# Antibody Fv variants against bacterial holo-[acyl-carrier-protein] synthase

Target, holo-[acyl-carrier-protein] synthase: MSKIIGVGTDIVEVGRVLKSCEKHSFLNKYYTEAERELIKRRKSCAATNFAGKEAVAKAFGTGFLNCMPEDIEILRDEKGKPYVNLSEKAEKIVKEKGITKIHISLSDTDKLAMAYAVAEGD

Starting Fv: VH: EVQLVQSGAEVKKPGSSVKVSCKASGGALSKYTISWVRQAPGQGLEWMGVIITSLGILNYAQKFQGRVTITADESTSTAYMELSSLRSEDTAVYYCAREDLDDPEKVYWGQGTLVTVSS VL: NFMLTQPHSVSESPGKTVTISCTRSSGRIQLYWVQWYQQRPGSAPTTVIYEESKRPSGVPDRFSGSIDSSSNSASLTISGLKTEDEADYYCQSSGTGNQYGVFGGGTKLTVL

Predicted complex (target, then binder):
Amino acid sequence: MSKIIGVGTDIVEVGRVLKSCEKHSFLNKYYTEAERELIKRRKSCAATNFAGKEAVAKAFGTGFLNCMPEDIEILRDEKGKPYVNLSEKAEKIVKEKGITKIHISLSDTDKLAMAYAVAEGD
Amino acid sequence: EVQLVQSGAEVKKPGSSVKVSCKASGGALSKYTISWVRQAPGQGLEWMGVIITSLGILNYAQKFQGRVTITADESTSTAYMELSSLRSEDTAVYYCAREDLDDPEKVYWGQGTLVTVSS
Amino acid sequence: NFMLTQPHSVSESPGKTVTISCTRSSGRIQLYWVQWYQQRPGSAPTTVIYEESKRPSGVPDRFSGSIDSSSNSASLTISGLKTEDEADYYCQSSGTGNQYGVFGGGTKLTVL
């Protein structure tokens, strides 16, 4: 029925991501407005979203060659479950690769954040 | 510099409603966080709710769910907080506060609006 | 849901150092930002610390903020106390769901 087009994982040090976010230029460039609001409420989401964007880009098989981190938006639903929104630019790229769904899982400790992404196609 | 100017003090009867306005001078509301916070006499600060129009975010503290309505009018740069079914415990100074997502050190507070609920 | 607990009052002499604590009842404090507000009688609050340890422009460097993950608490430290520091101080943090801006109960600082 459906098939796995790609998978990606990433692990980052929470402290290093938060240190980068001390520069507002990094924060504004790497994250969307909705993500920055989320991070303002929960600073650990900076690290898990960072890992999530890297994992999704790896699942595409290209990294950030033709899209930027802000093109891969990672939010939480009302129950706290992570989900991926793609910009129009990123949507075109994933459709060309036959990707129809992106699944994501995030986890963290005090020191590490990790993400796992699965790109699914028909 | 941004100023938040709130509507004047009000005296209300129990069971009625009050609508407090908060007008931002020299700035738009659309990409800012507008929070409402109240403070009963001699008591601490109590968060009531938030609106961020550019993100479609509207959230209320559970304590006020069902009684509070927060809105914004972008054309007049004015936010509103309406509290219904007023009780004497709702006597407080009501503040609006504006935060910039891109500049978190700058939080602007309105001057406060005293709402007195008495029979 | 969570609470932030502060001492009701603290006092200290001019020139000395005071620390005001803010303990989070549930959830790990290091996963969220912490702000500190100063409020004088009859005035709106003003920010003295944001993002747990940063000072806004115009706030003296004798104000500092920190967190301690082992006690699940934040601290506001004011060194070189001046009589003008006499005010109420509130910590603030966030939680999950609709908890965008939970305040501590507030601490009255008296400078004797």
């Amino acid at each position: 029925m459906s098939k796995i087009i790609g998978v990606g994982t990433d692990i980052v040090e929470v402290g290093r991501v938060l240190k980068s976010c001390e520069k507002h230029s990094f924060l504004n460039k790497y994250y969307t407005e909705a993500e920055r609001e989320l991070i303002k409420r929960r600073k650990s989401c900076a690290a898990t979203n960072f890992a999530g964007k890297e994992a999704v880009a790896k699942a595409f098989g290209t990294g950030f060659l033709n899209c930027m981190p802000e093109d891969i938006e990672i939010l939480r639903d009302e129950k706290g479950k992570p989900y991926v929104n793609l910009s129009e630019k990123a949507e075109k790229i994933v459709k060309e690769k036959g990707i129809t769904k992106i699944h994501i899982s995030l986890s963290d400790t005090d020191k590490l954040a990790m993400a796992y992404a699965v790109a699914e196609g028909d | 510099e941004v100023q938040l100017v709130q509507s004047g003090a009000e005296v209300k009867k129990p069971g009625s409603s009050v609508k407090v306005s908060c007008k931002a001078s020299g700035g738009a509301l659309s990409k800012y966080t507008i929070s409402w916070v109240r403070q009963a006499p001699g008591q601490g600060l109590e968060w009531m709710g938030v609106i961020i129009t550019s993100l479609g975010i509207l959230n209320y503290a559970q304590k006020f769910q069902g009684r509070v309505t927060i809105t914004a009018d972008e054309s007049t740069s004015t936010a509103y907080m309406e509290l219904s079914s007023l009780r004497s415990e709702d006597t407080a100074v009501y503040y609006c506060a504006r935060e910039d997502l891109d500049d978190p050190e700058k939080v602007y507070w309105g001057q406060g609006t005293l709402v007195t609920v008495s029979s | 849901n969570f609470m932030l607990t502060q001492p009701h009052s603290v006092s200290e002499s001019p020139g000395k150092t005071v620390t005001i604590s803010c303990t989070r009842s549930s959830g790990r404090i290091q996963l969220y930002w912490v702000q500190w507000y100063q409020q004088r009688p009859g005035s709106a609050p003003t920010t003295v610390i944001y993002e747990e340890s940063k000072r806004p422009s115009g706030v003296p460097d004798r104000f500092s903020g920190s967190i301690d993950s082992s006690s699940n608490s934040a601290s506001l430290t004011i060194s070189g106390l001046k009589t003008e520091d006499e005010a109420d101080y509130y910590c603030q943090s966030s939680g999950t769901g609709n908890q965008y801006g939970v305040f501590g109960g507030g601490t009255k600082l008296t400078v004797l």

The site centred on a mostly helical stretch of the target, running from acidic E33 and E37 to basic K40, R41, R42 and K43, with a separate acidic patch at D108 and D110. The binder's heavy chain (HC) covered E33 through K40, and its light chain (LC) covered the basic run and the acidic patch. Binder residues are marked HC or LC, and unmarked residues belong to the target. Numbering is sequential along each chain.

All structures and effects on binding were computed, and none was measured in an experiment. Each design was made from, and compared with, the best one so far, called the template.

## The helical stretch and its basic run

HC L55Y replaced a CDR-H2 leucine that lay against E33, A34 and E37. Predicted affinity was far lower, and the mutation was dropped. The variant could not be placed reliably on the target, but a plausible explanation is that the larger ring did not fit so close to the helix.

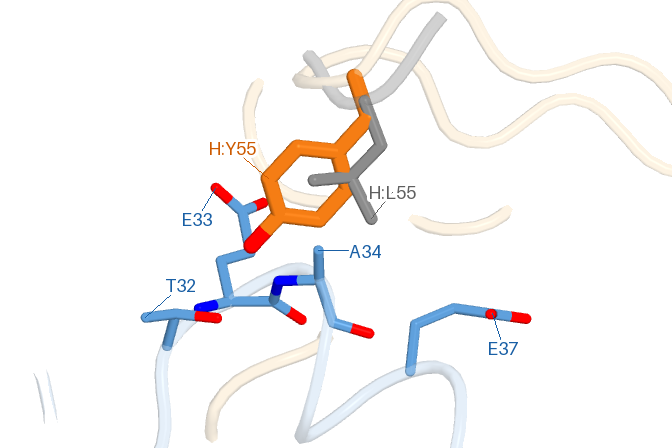
HC L55Y overlaid on the template's pose near target T32, E33, A34 and E37, with the old side chain gray, the new one orange and target residues blue. In every panel, a dashed line is a polar contact in that particular model; the discussion ignores those that don't recur across predictions.

LC Y32V changed the CDR-L1 tyrosine that rested on R42. It was predicted to destabilize the complex severely, and no dependable pose emerged. An aromatic ring can lie flat against arginine's guanidinium group, and a short, branched valine probably could not replace that surface.

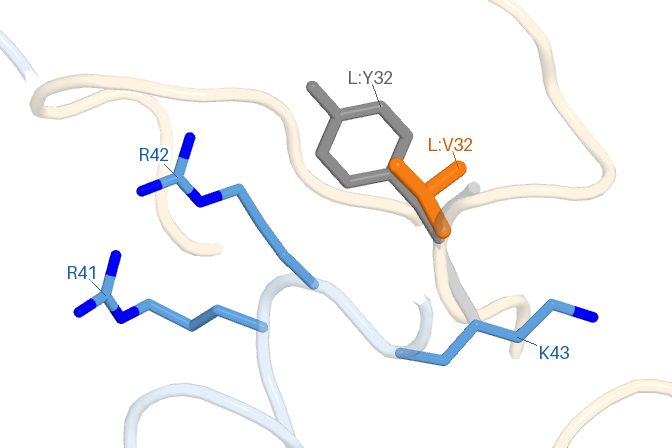
LC Y32V overlaid on the template's pose near target R41, R42 and K43.

LC Y32E exchanged the same ring on R42 for an acid. Predicted affinity was again far lower, with the binding geometry uncertain, so the tyrosine stayed. Since neither a small hydrophobic group nor a complementary charge could substitute, the ring itself appeared to matter.

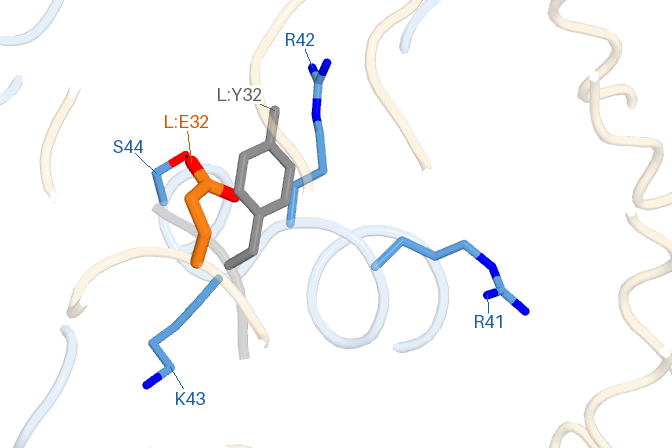
LC Y32E with target R41, R42, K43 and S44.

LC W33Y altered a framework tryptophan that contacted K40 and K43 and hydrogen-bonded to the I39 backbone. The mutation was predicted to stabilize the complex greatly, and this design became the template. Tyrosine lay against I39, K40 and K43 without the hydrogen bond, while HC E99 lost its packing with K40. The smaller ring may have fitted better between the lysines, although the contacts did not account for so large a gain.

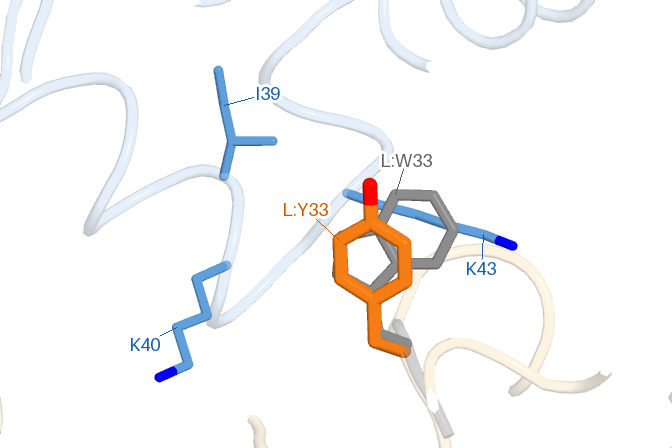
LC W33Y with target I39, K40 and K43.

LC S94L replaced a CDR-L3 serine that touched R41 and hydrogen-bonded to its backbone. The design had far lower predicted affinity and was set aside. Leucine contacted K40 and R41, and LC Y100 gained a hydrogen bond to E37, but the serine's bond was gone. So were the bond from LC Q30 to D110 and the contacts of LC L31 with S44, suggesting that the added bulk displaced CDR-L1.

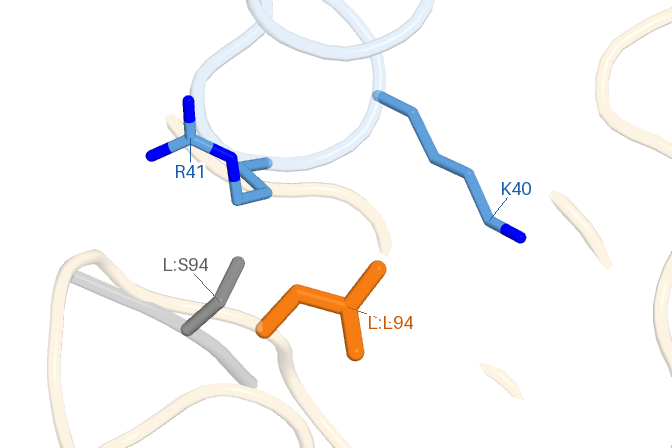
LC S94L with target K40 and R41.

## The light chain between K43 and the acidic patch

LC Q30S shortened a CDR-L1 glutamine that hydrogen-bonded to D110. Predicted affinity was essentially unchanged, and the template was kept. Serine only grazed K43 and D110, so the glutamine's bond seemed to contribute little.

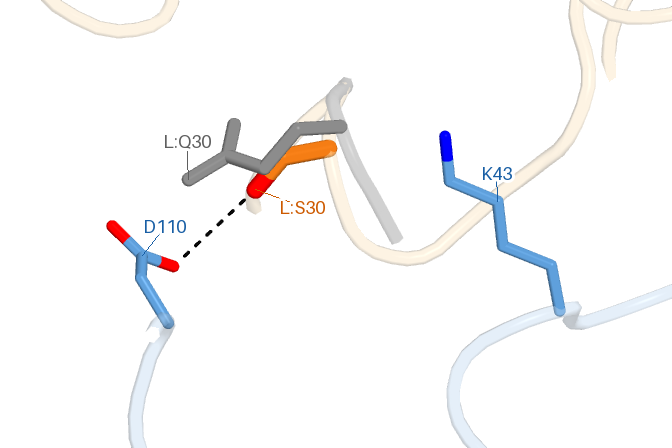
LC Q30S with target K43 and D110.

HC D102Y + LC Y33D changed both a CDR-H3 aspartate salt-bridged to R36 and the tyrosine lying on I39, K40 and K43. Together they were predicted to destabilize the complex strongly, and neither was retained. No reliable pose was obtained. Loss of the bridge, the ring or both could have been responsible.

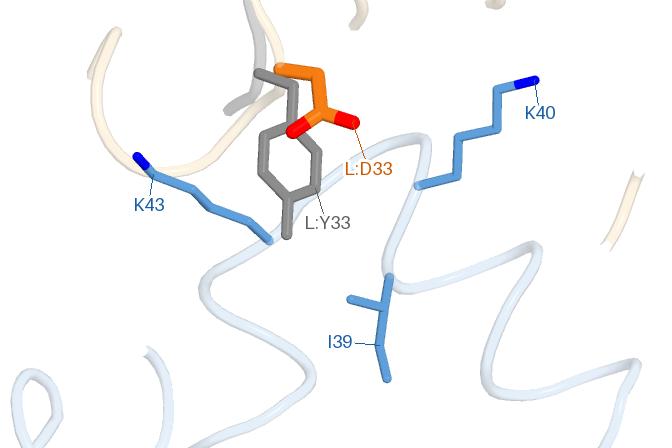
LC Y33D overlaid on the template's pose near target I39, K40 and K43.

LC Q30R put a positive charge in place of the glutamine bonded to D110. This left predicted affinity about level and the template as it was. Arginine lay against D110, formed a salt bridge with it and hydrogen-bonded to the T109 backbone. The cost of desolvating and ordering a long side chain may have cancelled these gains.

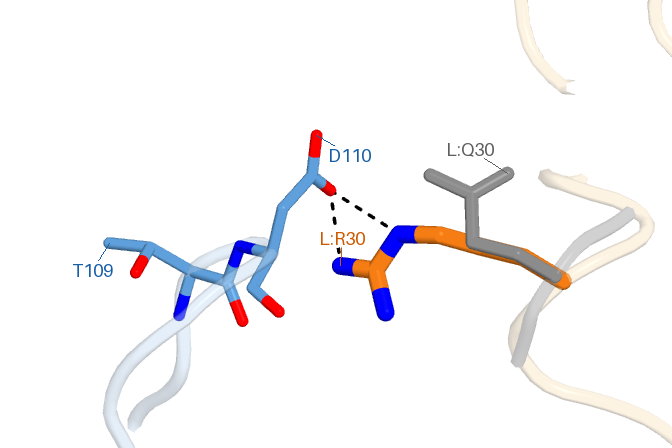
LC Q30R with target T109 and D110.

LC Y33E placed an acid where tyrosine met I39, K40 and K43. Predicted affinity fell steeply, and the tyrosine was kept. With no trustworthy pose the cause remained uncertain, but this position seemed to need a ring against the lysines' hydrocarbon stems more than a charge to match their tips.

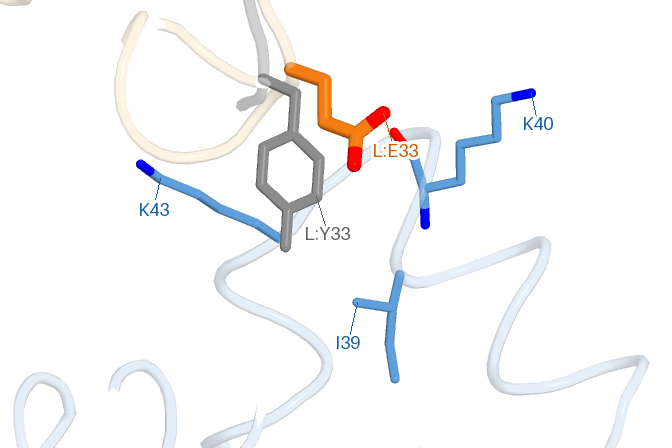
LC Y33E overlaid on the template's pose near target I39, K40 and K43.

LC L31A trimmed a leucine whose side chain touched S44 and whose backbone hydrogen-bonded to the backbones of K43 and S44. Predicted affinity was higher, making this design the template. Alanine preserved the backbone bonds while giving up the side-chain contact, and LC Q30 now packed against D110. The main chain apparently did the work here, and less bulk may have let the loop settle more comfortably.

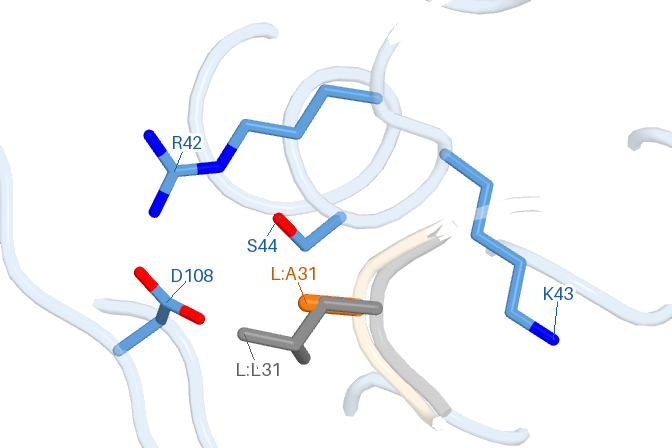
LC L31A with target R42, K43, S44 and D108.

LC R28E + LC K54P removed two positive charges. LC R28 had bridged to D108 and D110 and touched T109, though it sat near the like-charged R42, while LC K54 in CDR-L2 only brushed E22. The pair was predicted to destabilize the complex greatly and was dropped. The new glutamate faced the negative D110, and the proline made no lasting contact. Packing was also lost between HC L101 and R36, LC Q30 and D110, and LC Y33 and I39. Charge reversal was a likely cause, but proline could also have distorted its loop.

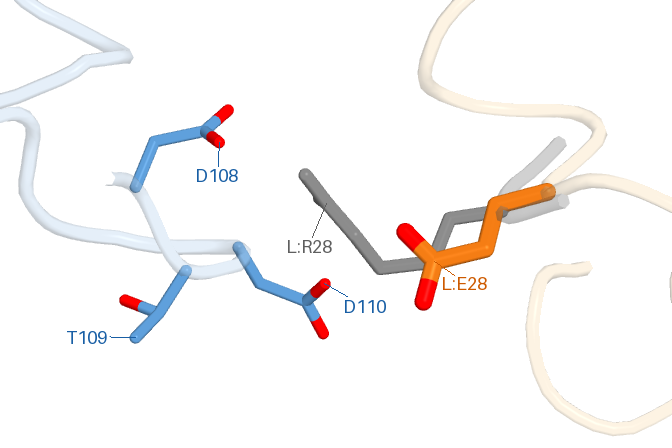
LC R28E with target D108, T109 and D110.

LC Q30S, now made alongside LC A31, replaced a glutamine that packed against D110. Predicted affinity hardly moved, and the template stood. Serine hydrogen-bonded to D110, apparently trading one modest contact for another.

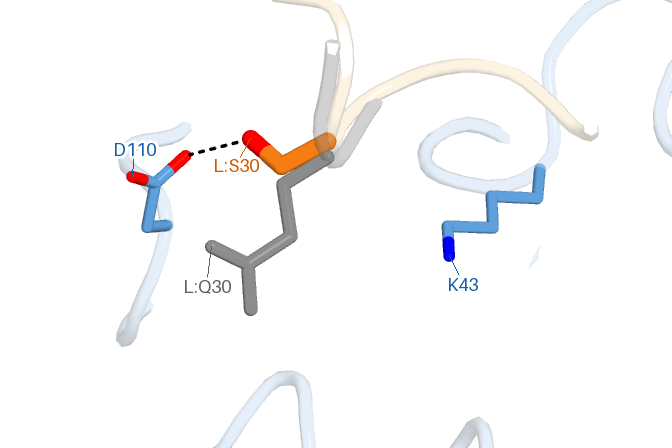
LC Q30S with target K43 and D110.

LC Q30R + LC E52D changed the glutamine resting on D110 and shortened a CDR-L2 glutamate salt-bridged to K43. The combination was predicted to stabilize the complex and became the template. LC R30 lay against D110 and bonded to K43 through its own backbone, while LC D52 kept the salt bridge. LC S69 gained a hydrogen bond to D110 and HC E99 regained its packing with K40, although LC Y33 lost contact with I39. The shorter acid may have drawn the chains closer. However, it was never tested alone, and the arginine had been neutral on a different template, so neither could be given sole credit.

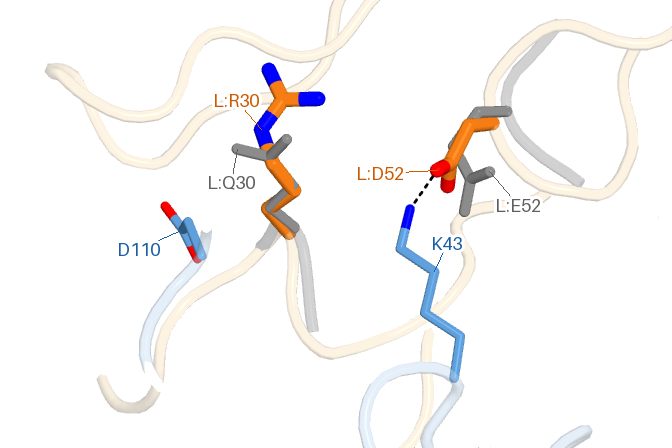
LC Q30R + LC E52D with target K43 and D110.

HC P104D + LC R30D substituted aspartates for a CDR-H3 proline that skimmed H24 and for the arginine contacting K43 and D110. Predicted affinity was far lower, and both were discarded. HC D104 scarcely reached K40, and LC D30 sat close to the like-charged D110. HC D100 gained a backbone hydrogen bond to K40, but LC R28 lost its bridge to D110, and HC L101 came away from R36 and K40. Repulsion at the acidic patch was plausible, as was a loosening of CDR-H3 without its proline.

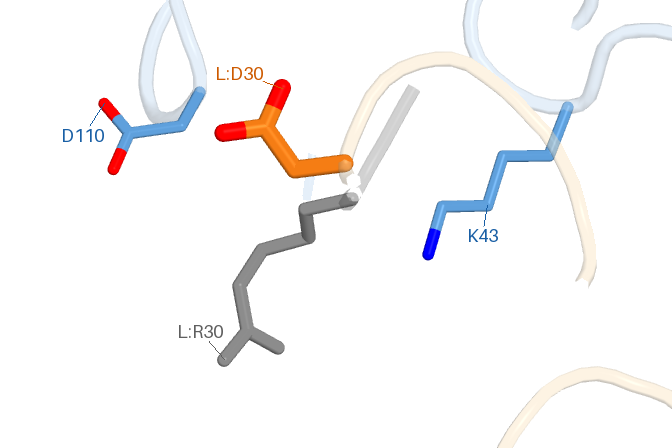
LC R30D with target K43 and D110.

## The heavy chain at E33 and E37

HC L101K replaced a CDR-H3 leucine that spanned E33, R36, E37 and K40. No clear change in affinity was predicted, and leucine stayed. Lysine formed a salt bridge with E33, but this was perhaps offset by the loss of the HC D102 bridge to R36 and the HC I57 contact with E37.

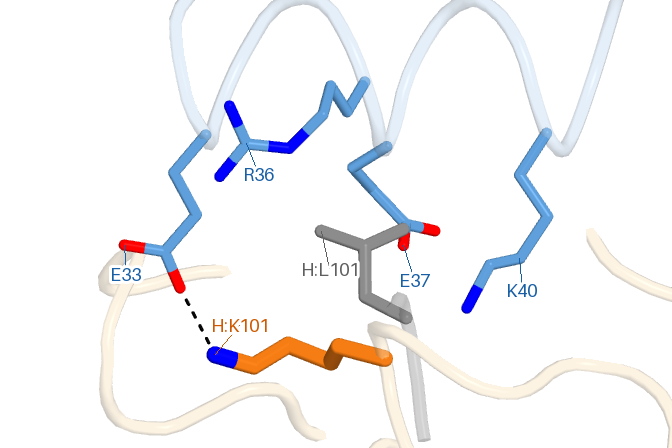
HC L101K with target E33, R36, E37 and K40.

HC L101Q exchanged that same broadly packed leucine for a neutral amide. Predicted affinity was comparable, so the template was retained. Glutamine hydrogen-bonded to the E33 backbone, and R41 gained a salt bridge from HC E99 and a backbone hydrogen bond from LC Y100. HC I57 again left E37. New polar contacts seemed roughly to balance the lost packing.

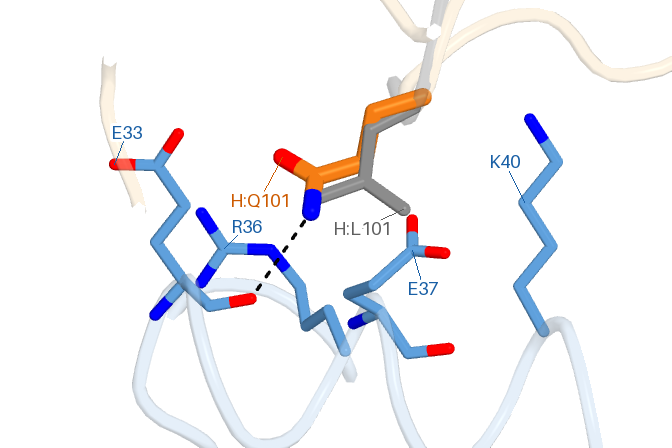
HC L101Q with target E33, R36, E37 and K40.

HC I52H changed a CDR-H2 isoleucine lying against E37. It was predicted neither to stabilize nor to destabilize the complex appreciably and was not carried forward. Histidine made only glancing contact with E37, which gained a hydrogen bond from HC T33. That may have partly compensated for losing the HC S54 bond to E33 and the HC D102 bridge to R36.

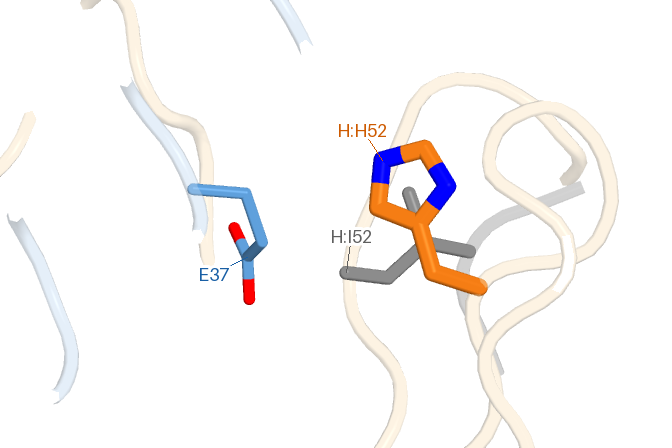
HC I52H with target E37.

## The whole interface

The best design carried LC Q30R + LC L31A + LC W33Y + LC E52D with an unchanged HC. Its predicted affinity was far higher than that of the starting Fv, and its interface was modelled with confidence.

Final Fv: VH: EVQLVQSGAEVKKPGSSVKVSCKASGGALSKYTISWVRQAPGQGLEWMGVIITSLGILNYAQKFQGRVTITADESTSTAYMELSSLRSEDTAVYYCAREDLDDPEKVYWGQGTLVTVSS VL: NFMLTQPHSVSESPGKTVTISCTRSSGRIRAYYVQWYQQRPGSAPTTVIYEDSKRPSGVPDRFSGSIDSSSNSASLTISGLKTEDEADYYCQSSGTGNQYGVFGGGTKLTVL

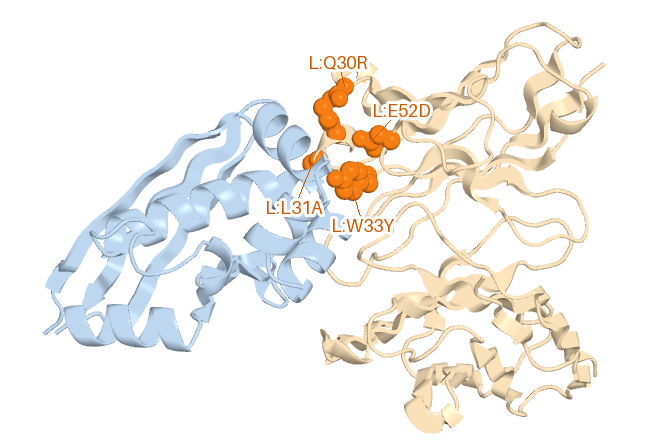
The final complex, with the target pale blue, the binder pale orange and side chains that differ from the start as orange spheres.

Along the target's basic run, the predictions favored aromatic rings at LC 32 and LC 33, with tyrosine ahead of tryptophan at the latter. They favored small residues where the binder met the target's backbone, namely alanine at LC 31 and serine at LC 94. In the best design, LC D52 paired with K43, and LC R28 and LC R30 faced the acidic patch, although glutamine and serine had served about as well as arginine at LC 30 on an earlier template. Near E33 and E37, leucine was preferred to tyrosine at HC 55, while HC 52 and HC 101 accepted polar replacements without benefit.

The predictions argued against added bulk at HC 55 or LC 94, and against replacing either LC ring with an acid, despite the positive charges nearby. Acids facing D110 from LC 28 or LC 30 also appeared unfavorable, though that evidence came only from paired mutations.